The target is a DUF922 domain-containing protein from Croceibacter.

Target sequence: MGNFKTLAVFLLLGMVSLGYTQQKISYDDHPVLTWSDFKGAPVYDSEFHANTNSGFSYTWSYKTTNGEVDLQYEVYSTFYPNGSWVHPDHKTDKLLKHEQAHFDISEIHARKLRKAMQAYKPGRNIRKDLQKLYNDIELERVKMQGEFDLESAHSMNSQAEMKWQAHIAKELDKLKEYAKK

Starting minibinder: MKIVEIEIPDFIEDRPQYIPVTIKAIDDDGDEIYVKVNFPEFPAKNKEEFEKKKKIILEALTEQ

Predicted complex (target, then binder):
Amino acid sequence: MGNFKTLAVFLLLGMVSLGYTQQKISYDDHPVLTWSDFKGAPVYDSEFHANTNSGFSYTWSYKTTNGEVDLQYEVYSTFYPNGSWVHPDHKTDKLLKHEQAHFDISEIHARKLRKAMQAYKPGRNIRKDLQKLYNDIELERVKMQGEFDLESAHSMNSQAEMKWQAHIAKELDKLKEYAKK
Amino acid sequence: MKIVEIEIPDFIEDRPQYIPVTIKAIDDDGDEIYVKVNFPEFPAKNKEEFEKKKKIILEALTEQ
Repeated sequence: MGNFKTLAVFLLLGMVSLGYTQQKISYDDHPVLTWSDFKGAPVYDSEFHANTNSGFSYTWSYKTTNGEVDLQYEVYSTFYPNGSWVHPDHKTDKLLKHEQAHFDISEIHARKLRKAMQAYKPGRNIRKDLQKLYNDIELERVKMQGEFDLESAHSMNSQAEMKWQAHIAKELDKLKEYAKK
Repeated sequence: MKIVEIEIPDFIEDRPQYIPVTIKAIDDDGDEIYVKVNFPEFPAKNKEEFEKKKKIILEALTEQ
């Protein structure tokens, strides 16, 4: 791992990210949100009192030398403060825990992708294989995020909210060895 | 290392959260390296914003 010069490419791409990107919060550095992290303009015609903009993304690189493939990857779960908002008169601990769970679900799926990347054995079309791994897990994330909000009624169904909070914590713990170190 | 190819797909009206970038590079030993980066911190709301961010990415990658 890392016996080619991919660090320079990642540094260049990191420089682009630093040069003009909005603030971001990585799960690895700041897993616990506070309301001060929600900096986006509230959407007042929304039936929801908050919104979490989070997800996971990845970089990969591979180098083929004499038919041998050296594959490296990084997976990130990120919360975007400027894309996340809360109605000022609804900044409760209960709602914050609900929005935190959306960030936790993004981390669950980042961990699923890390697990899949660790198990991946390069085939004939690496780009297609890696895109499929990502797409499948992203579909799972979108489904889980949607089911969470639908069943909990955006935290308004306390019993469903408690069940989902326990489920999310359990799924996150099952994948604790795939947290970014 | 020398970047020899940069691919960024066209803007899609479905409000992508990121700008996917695929890079082909040649290292100092002459070996080919393929890199893909998703820039999720670059949400583009419309085509104008997408093209602006695409230009910034291309300039950063070609100023080495």

All structures and binding outcomes here are predicted, not measured.

Step 1 edits the binder's isoleucine 19 to arginine, tyrosine 34 to glutamate, valine 35 to leucine and phenylalanine 39 to isoleucine. Together these decrease predicted affinity. Neither design docks convincingly, so contacts offer no explanation, and the start remains the incumbent.

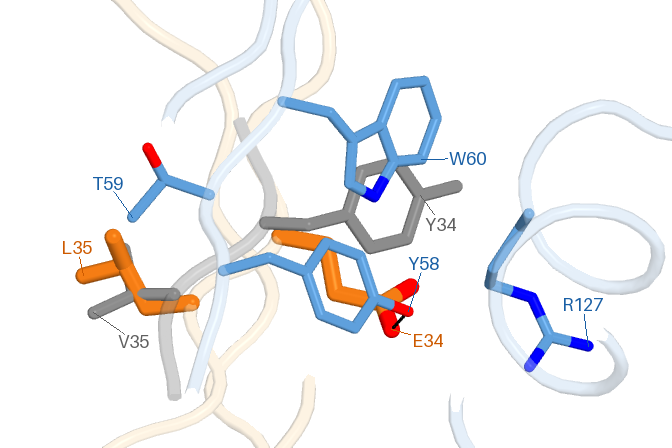
Tyrosine 34 to glutamate and valine 35 to leucine (old gray, overlaid on the new pose; new orange) near target Tyr58, Trp60 and Arg127 (blue). These views use one predicted model apiece and draw its polar contacts as dashes; the description keeps to bonds found in a majority of the models.

Step 2, lysine 36 to glycine in the binder's third strand, gives a predicted affinity gain and is kept. A credible pose appears, with Gly36 hydrogen-bonding backbone to backbone with target Trp60. Removing the long side chain may let the strands approach and pair.

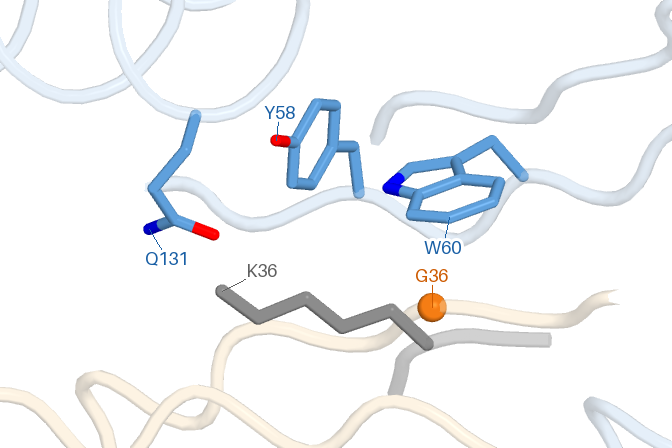
Lysine 36 to glycine, with target Tyr58, Trp60 and Gln131.

Step 3, valine 37 to threonine, asparagine 38 to leucine and threonine 62 to lysine, is favorable for predicted binding and carries forward. Thr37 retains target Thr59, adding Leu13 and a hydrogen bond to the Tyr58 backbone. Leu38 trades a backbone bond to target Ser57 for packing, and plausibly suits the target's Tyr58 and Tyr134 rings better than polar asparagine. Binder position 62 has no lasting contact either way.

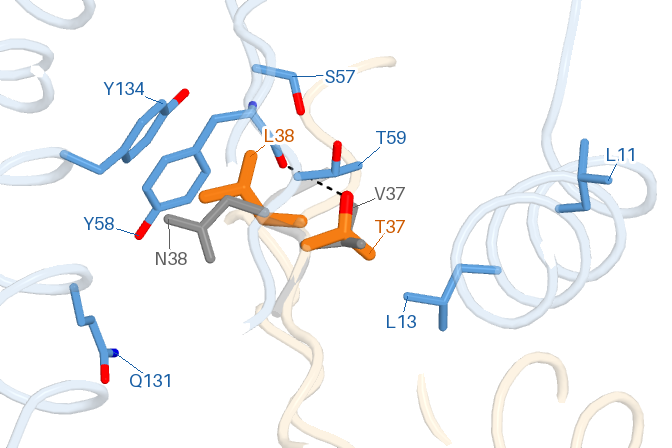
Asparagine 38 to leucine and valine 37 to threonine, with target Tyr58, Thr59 and Tyr134.

Step 4 takes isoleucine 23 to leucine, leucine 61 to phenylalanine and glutamine 64 to isoleucine. Honestly, the prediction looks like a step backward, and the incumbent stays. The pose shifts along a hydrophobic target helix: binder position 23 moves from target Leu13 to Leu12, while 61 and 64 exchange target Val16 and Leu12, respectively, for Met15. No single edit can be blamed.

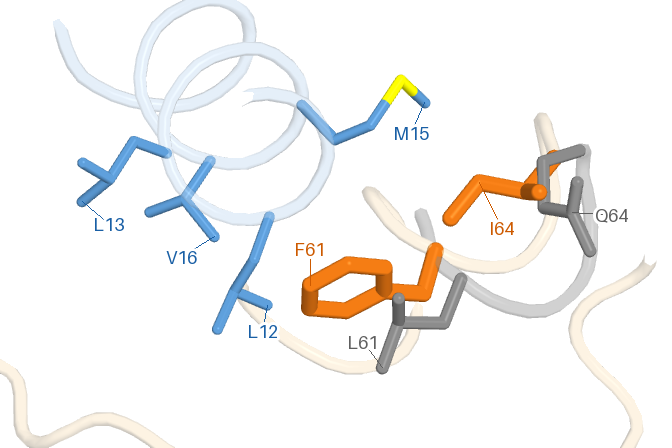
Leucine 61 to phenylalanine and glutamine 64 to isoleucine, with target Leu12, Met15 and Val16.

Step 5 combines valine 35 to isoleucine, proline 43 to leucine, lysine 53 to tyrosine and glutamine 64 to leucine. Its modelled binding is judged better, making it the incumbent. In a shifted pose, loop residue Leu43 reaches target Tyr80, which proline does not. Ile35 keeps only target Phe10, Tyr53 leaves target Tyr20, and Leu64 stays against target Leu12. The new hydrophobic contact may outweigh the losses.

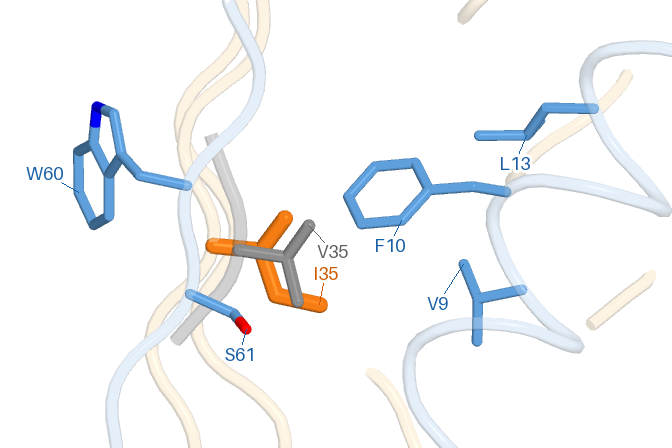
Valine 35 to isoleucine, with target Val9, Phe10 and Ser61.

In step 6, the binder carrying arginine 15 to glutamate, aspartate 28 to glutamate, leucine 38 to tyrosine and proline 40 to valine is predicted to underperform the incumbent badly, and is dropped. Positions 15 and 28 lose salt bridges to target Glu138 and Lys5. Tyr38 gains a hydrogen bond to target Gln131 but loses backbone bonds to Ser57 and Tyr58, perhaps because its bulk disturbs strand pairing. Val40 loses the backbone bond to target Tyr80.

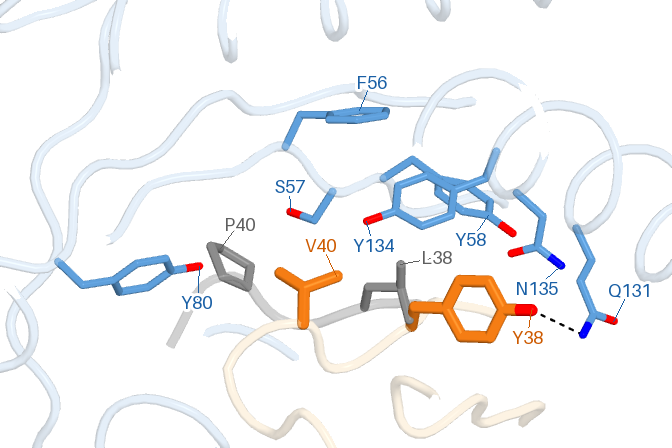
Leucine 38 to tyrosine and proline 40 to valine, with target Ser57, Tyr58 and Gln131.

Step 7, tyrosine 18 to isoleucine, tyrosine 34 to valine and glutamate 41 to leucine, is strongly unfavorable for predicted binding and is discarded. Loop residue Tyr18 lies against target Phe56, Ser57 and Tyr80, hydrogen-bonding to the last; isoleucine, lacking ring and hydroxyl, keeps only Ser57. Val34 swaps target Arg127 for Trp60, and Leu41 keeps the same neighbors.

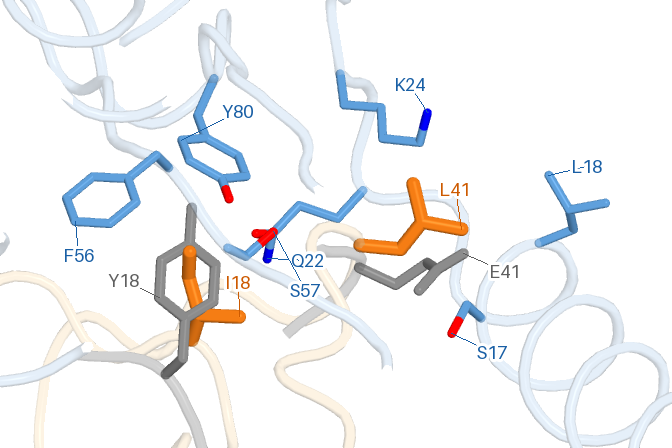
Glutamate 41 to leucine and tyrosine 18 to isoleucine, with target Lys24, Phe56 and Tyr80.

Step 8, aspartate 27 to asparagine in the binder's second strand, decreases predicted affinity and is not kept. A salt bridge to target Lys63 fades to a glancing contact, and the pose moves. The side chains are similar in size, so charge probably matters.

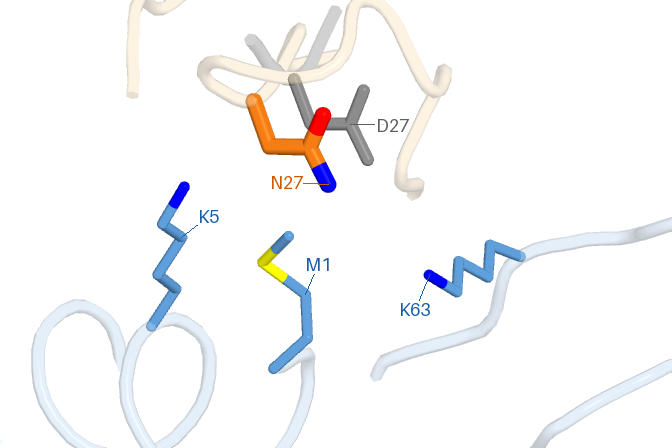
Aspartate 27 to asparagine, with target Lys5 and Lys63.

Step 9, proline 9 to glycine, isoleucine 33 to valine and glutamate 63 to lysine, gives a predicted affinity loss, so the incumbent stands. Binder positions 9 and 63 make no stable contact, and Val33 still touches target Lys63. The contacts leave this loss unexplained.

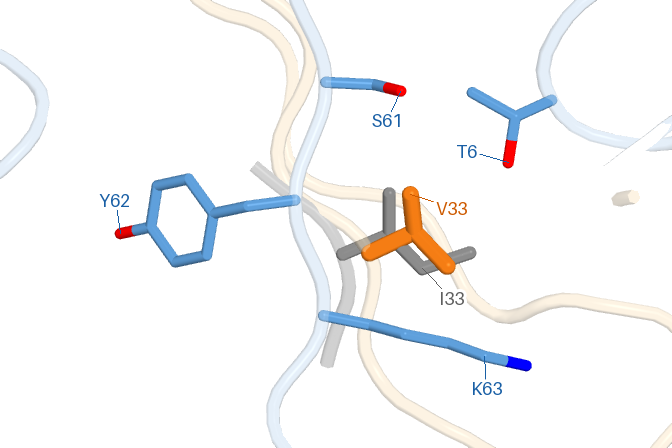
Isoleucine 33 to valine, with target Tyr62 and Lys63.

Step 10 joins proline 9 to glycine and glutamate 63 to lysine with leucine 43 to phenylalanine and phenylalanine 50 to tyrosine. The set is favorable for predicted binding and is adopted. Phe43 keeps target Tyr80 and adds Asn53 and Ser54, while the other edited residues hold no lasting contact. The broader ring is the likeliest contributor, though it is not tested alone.

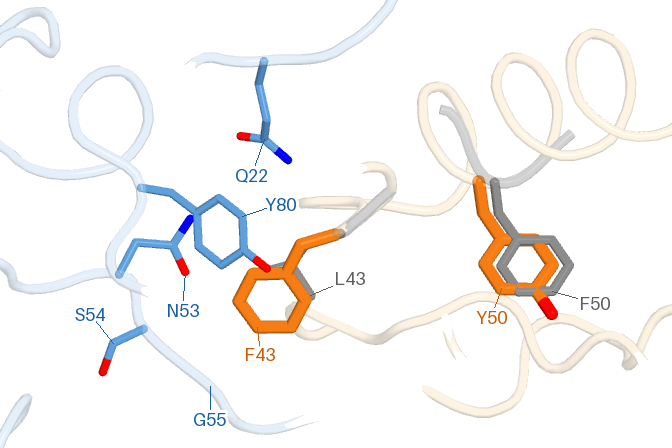
Leucine 43 to phenylalanine and phenylalanine 50 to tyrosine, with target Asn53, Ser54 and Tyr80.

Step 11 is isoleucine 33 to valine alone. In the model it looks like a big step backward, and Ile33 stays. Valine keeps target Lys63 and adds Phe4, but the pose shifts, separating binder Arg15 from target Glu138 and binder Tyr18 from target Phe56. One methyl group apparently helps seat the whole binder, which may also account for step 9.

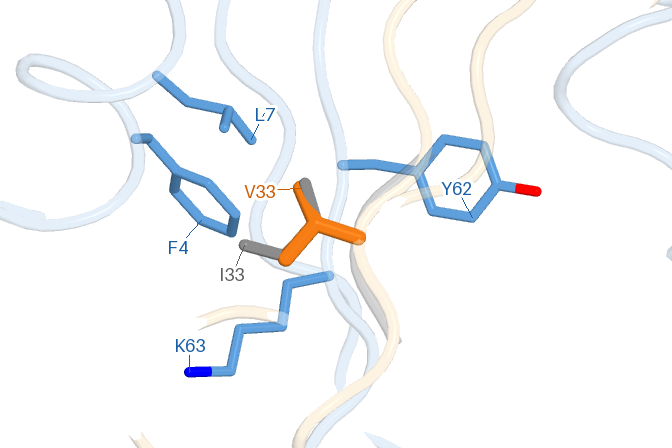
Isoleucine 33 to valine, with target Phe4 and Lys63.

Step 12 sets leucine 38 to glutamate against the incumbent. Its computed binding is judged far worse, and it is dropped. Glu38 still meets target Tyr58 and Tyr134 but loses the backbone bonds to Ser57 and Tyr58. Burying a carboxylate against these rings is probably costly.

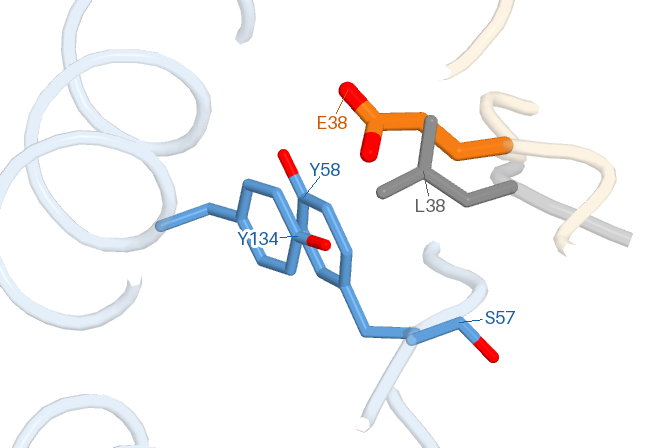
Leucine 38 to glutamate, with target Ser57, Tyr58 and Tyr134.

In step 13, the binder carrying isoleucine 33 to valine, tyrosine 34 to tryptophan, phenylalanine 39 to isoleucine and phenylalanine 43 to proline is predicted to underperform the incumbent, which stays. Pro43 forfeits all the ring's contacts, and Ile39 slides from target Leu13 to Met15. Trp34 reaches target Arg127, while binder Glu7 loses its salt bridge there. Val33, already costly alone, confounds the comparison.

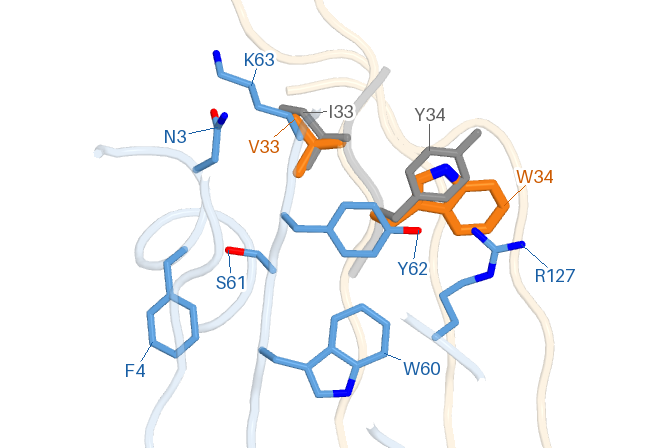
Tyrosine 34 to tryptophan and isoleucine 33 to valine, with target Tyr62, Lys63 and Arg127.

Step 14 changes tyrosine 34 to phenylalanine, phenylalanine 42 to glutamine, phenylalanine 43 to isoleucine and leucine 61 to tyrosine. These sharply decrease predicted affinity and are discarded. Phe34 stays paired with target Tyr62, Gln42 only grazes the target, and Tyr61 finds no partner. Ile43 disengages and binder Arg15 loses target Glu138, both plausible causes.

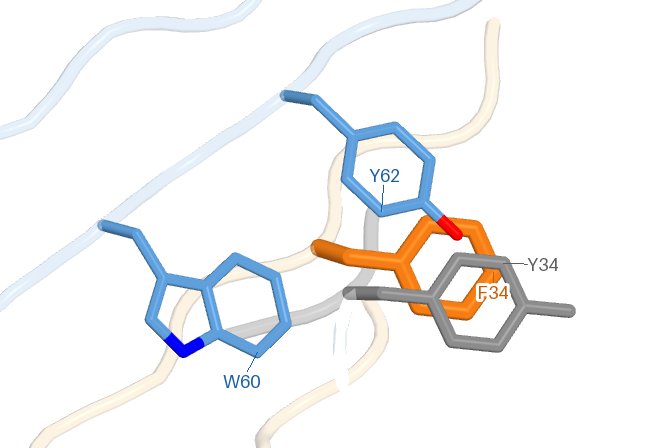
Tyrosine 34 to phenylalanine, with target Trp60 and Tyr62.

Step 15, tyrosine 18 to phenylalanine, isoleucine 33 to valine, leucine 38 to glutamate and leucine 64 to lysine, gives a large predicted affinity loss and is dropped. Without the hydroxyl, Phe18 cannot hydrogen-bond to target Tyr80, and it retains only Ser57. Lys64 leaves target Leu12. Val33 and Glu38 each do badly alone, so the other edits' cost is unknown.

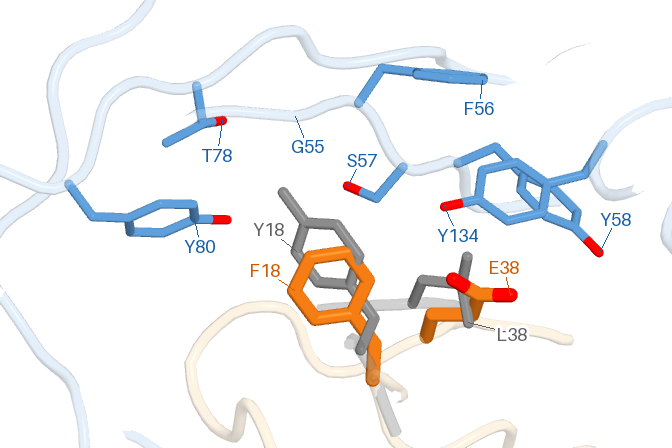
Tyrosine 18 to phenylalanine and leucine 38 to glutamate, with target Ser57, Tyr58 and Tyr80.

Step 16, glutamate 41 to aspartate, is strongly unfavorable for predicted binding and is not kept. The loop glutamate rests against target Thr21 and Lys24, whereas aspartate holds neither. Nearby, binder Leu38 loses its bond to target Ser57, and binder Pro40 leaves target Tyr76. With charge unchanged, reach seems to be what is missing.

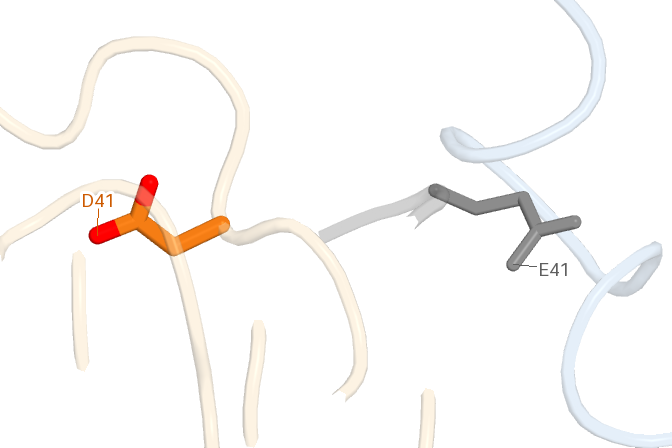
Glutamate 41 to aspartate, with the old binder overlaid on the new pose and no target residue near enough to draw.

The best design overall comes from step 10, with a confidently modelled interface and far better predicted binding than the start: MKIVEIEIGDFIEDRPQYIPVTIKAIDDDGDEIYIGTLFPEFFAKNKEEYEKYKKIILEALKKL

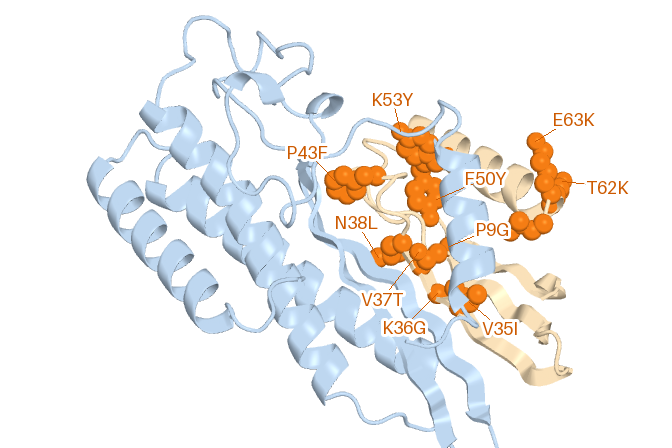
The final complex, with the target pale blue, the binder pale orange and side chains that differ from the start as orange spheres.

The predictions favor a binder strand whose positions 34, 36 and 38 pair with the backbone of target Tyr62, Trp60 and Tyr58. Along it they prefer isoleucine at 33, tiny glycine at 36 and hydrophobic leucine at 38. Around target Tyr80 they favor the binder's aromatic Tyr18 and Phe43, though that evidence comes from combined edits. They also favor a side chain at 41 long enough to reach target Lys24, an acid at 27 facing target Lys63 and, less certainly, arginine at 15 facing target Glu138. They argue against shortening binder residues 33 or 41, neutralizing 27, or placing a negative charge at 38.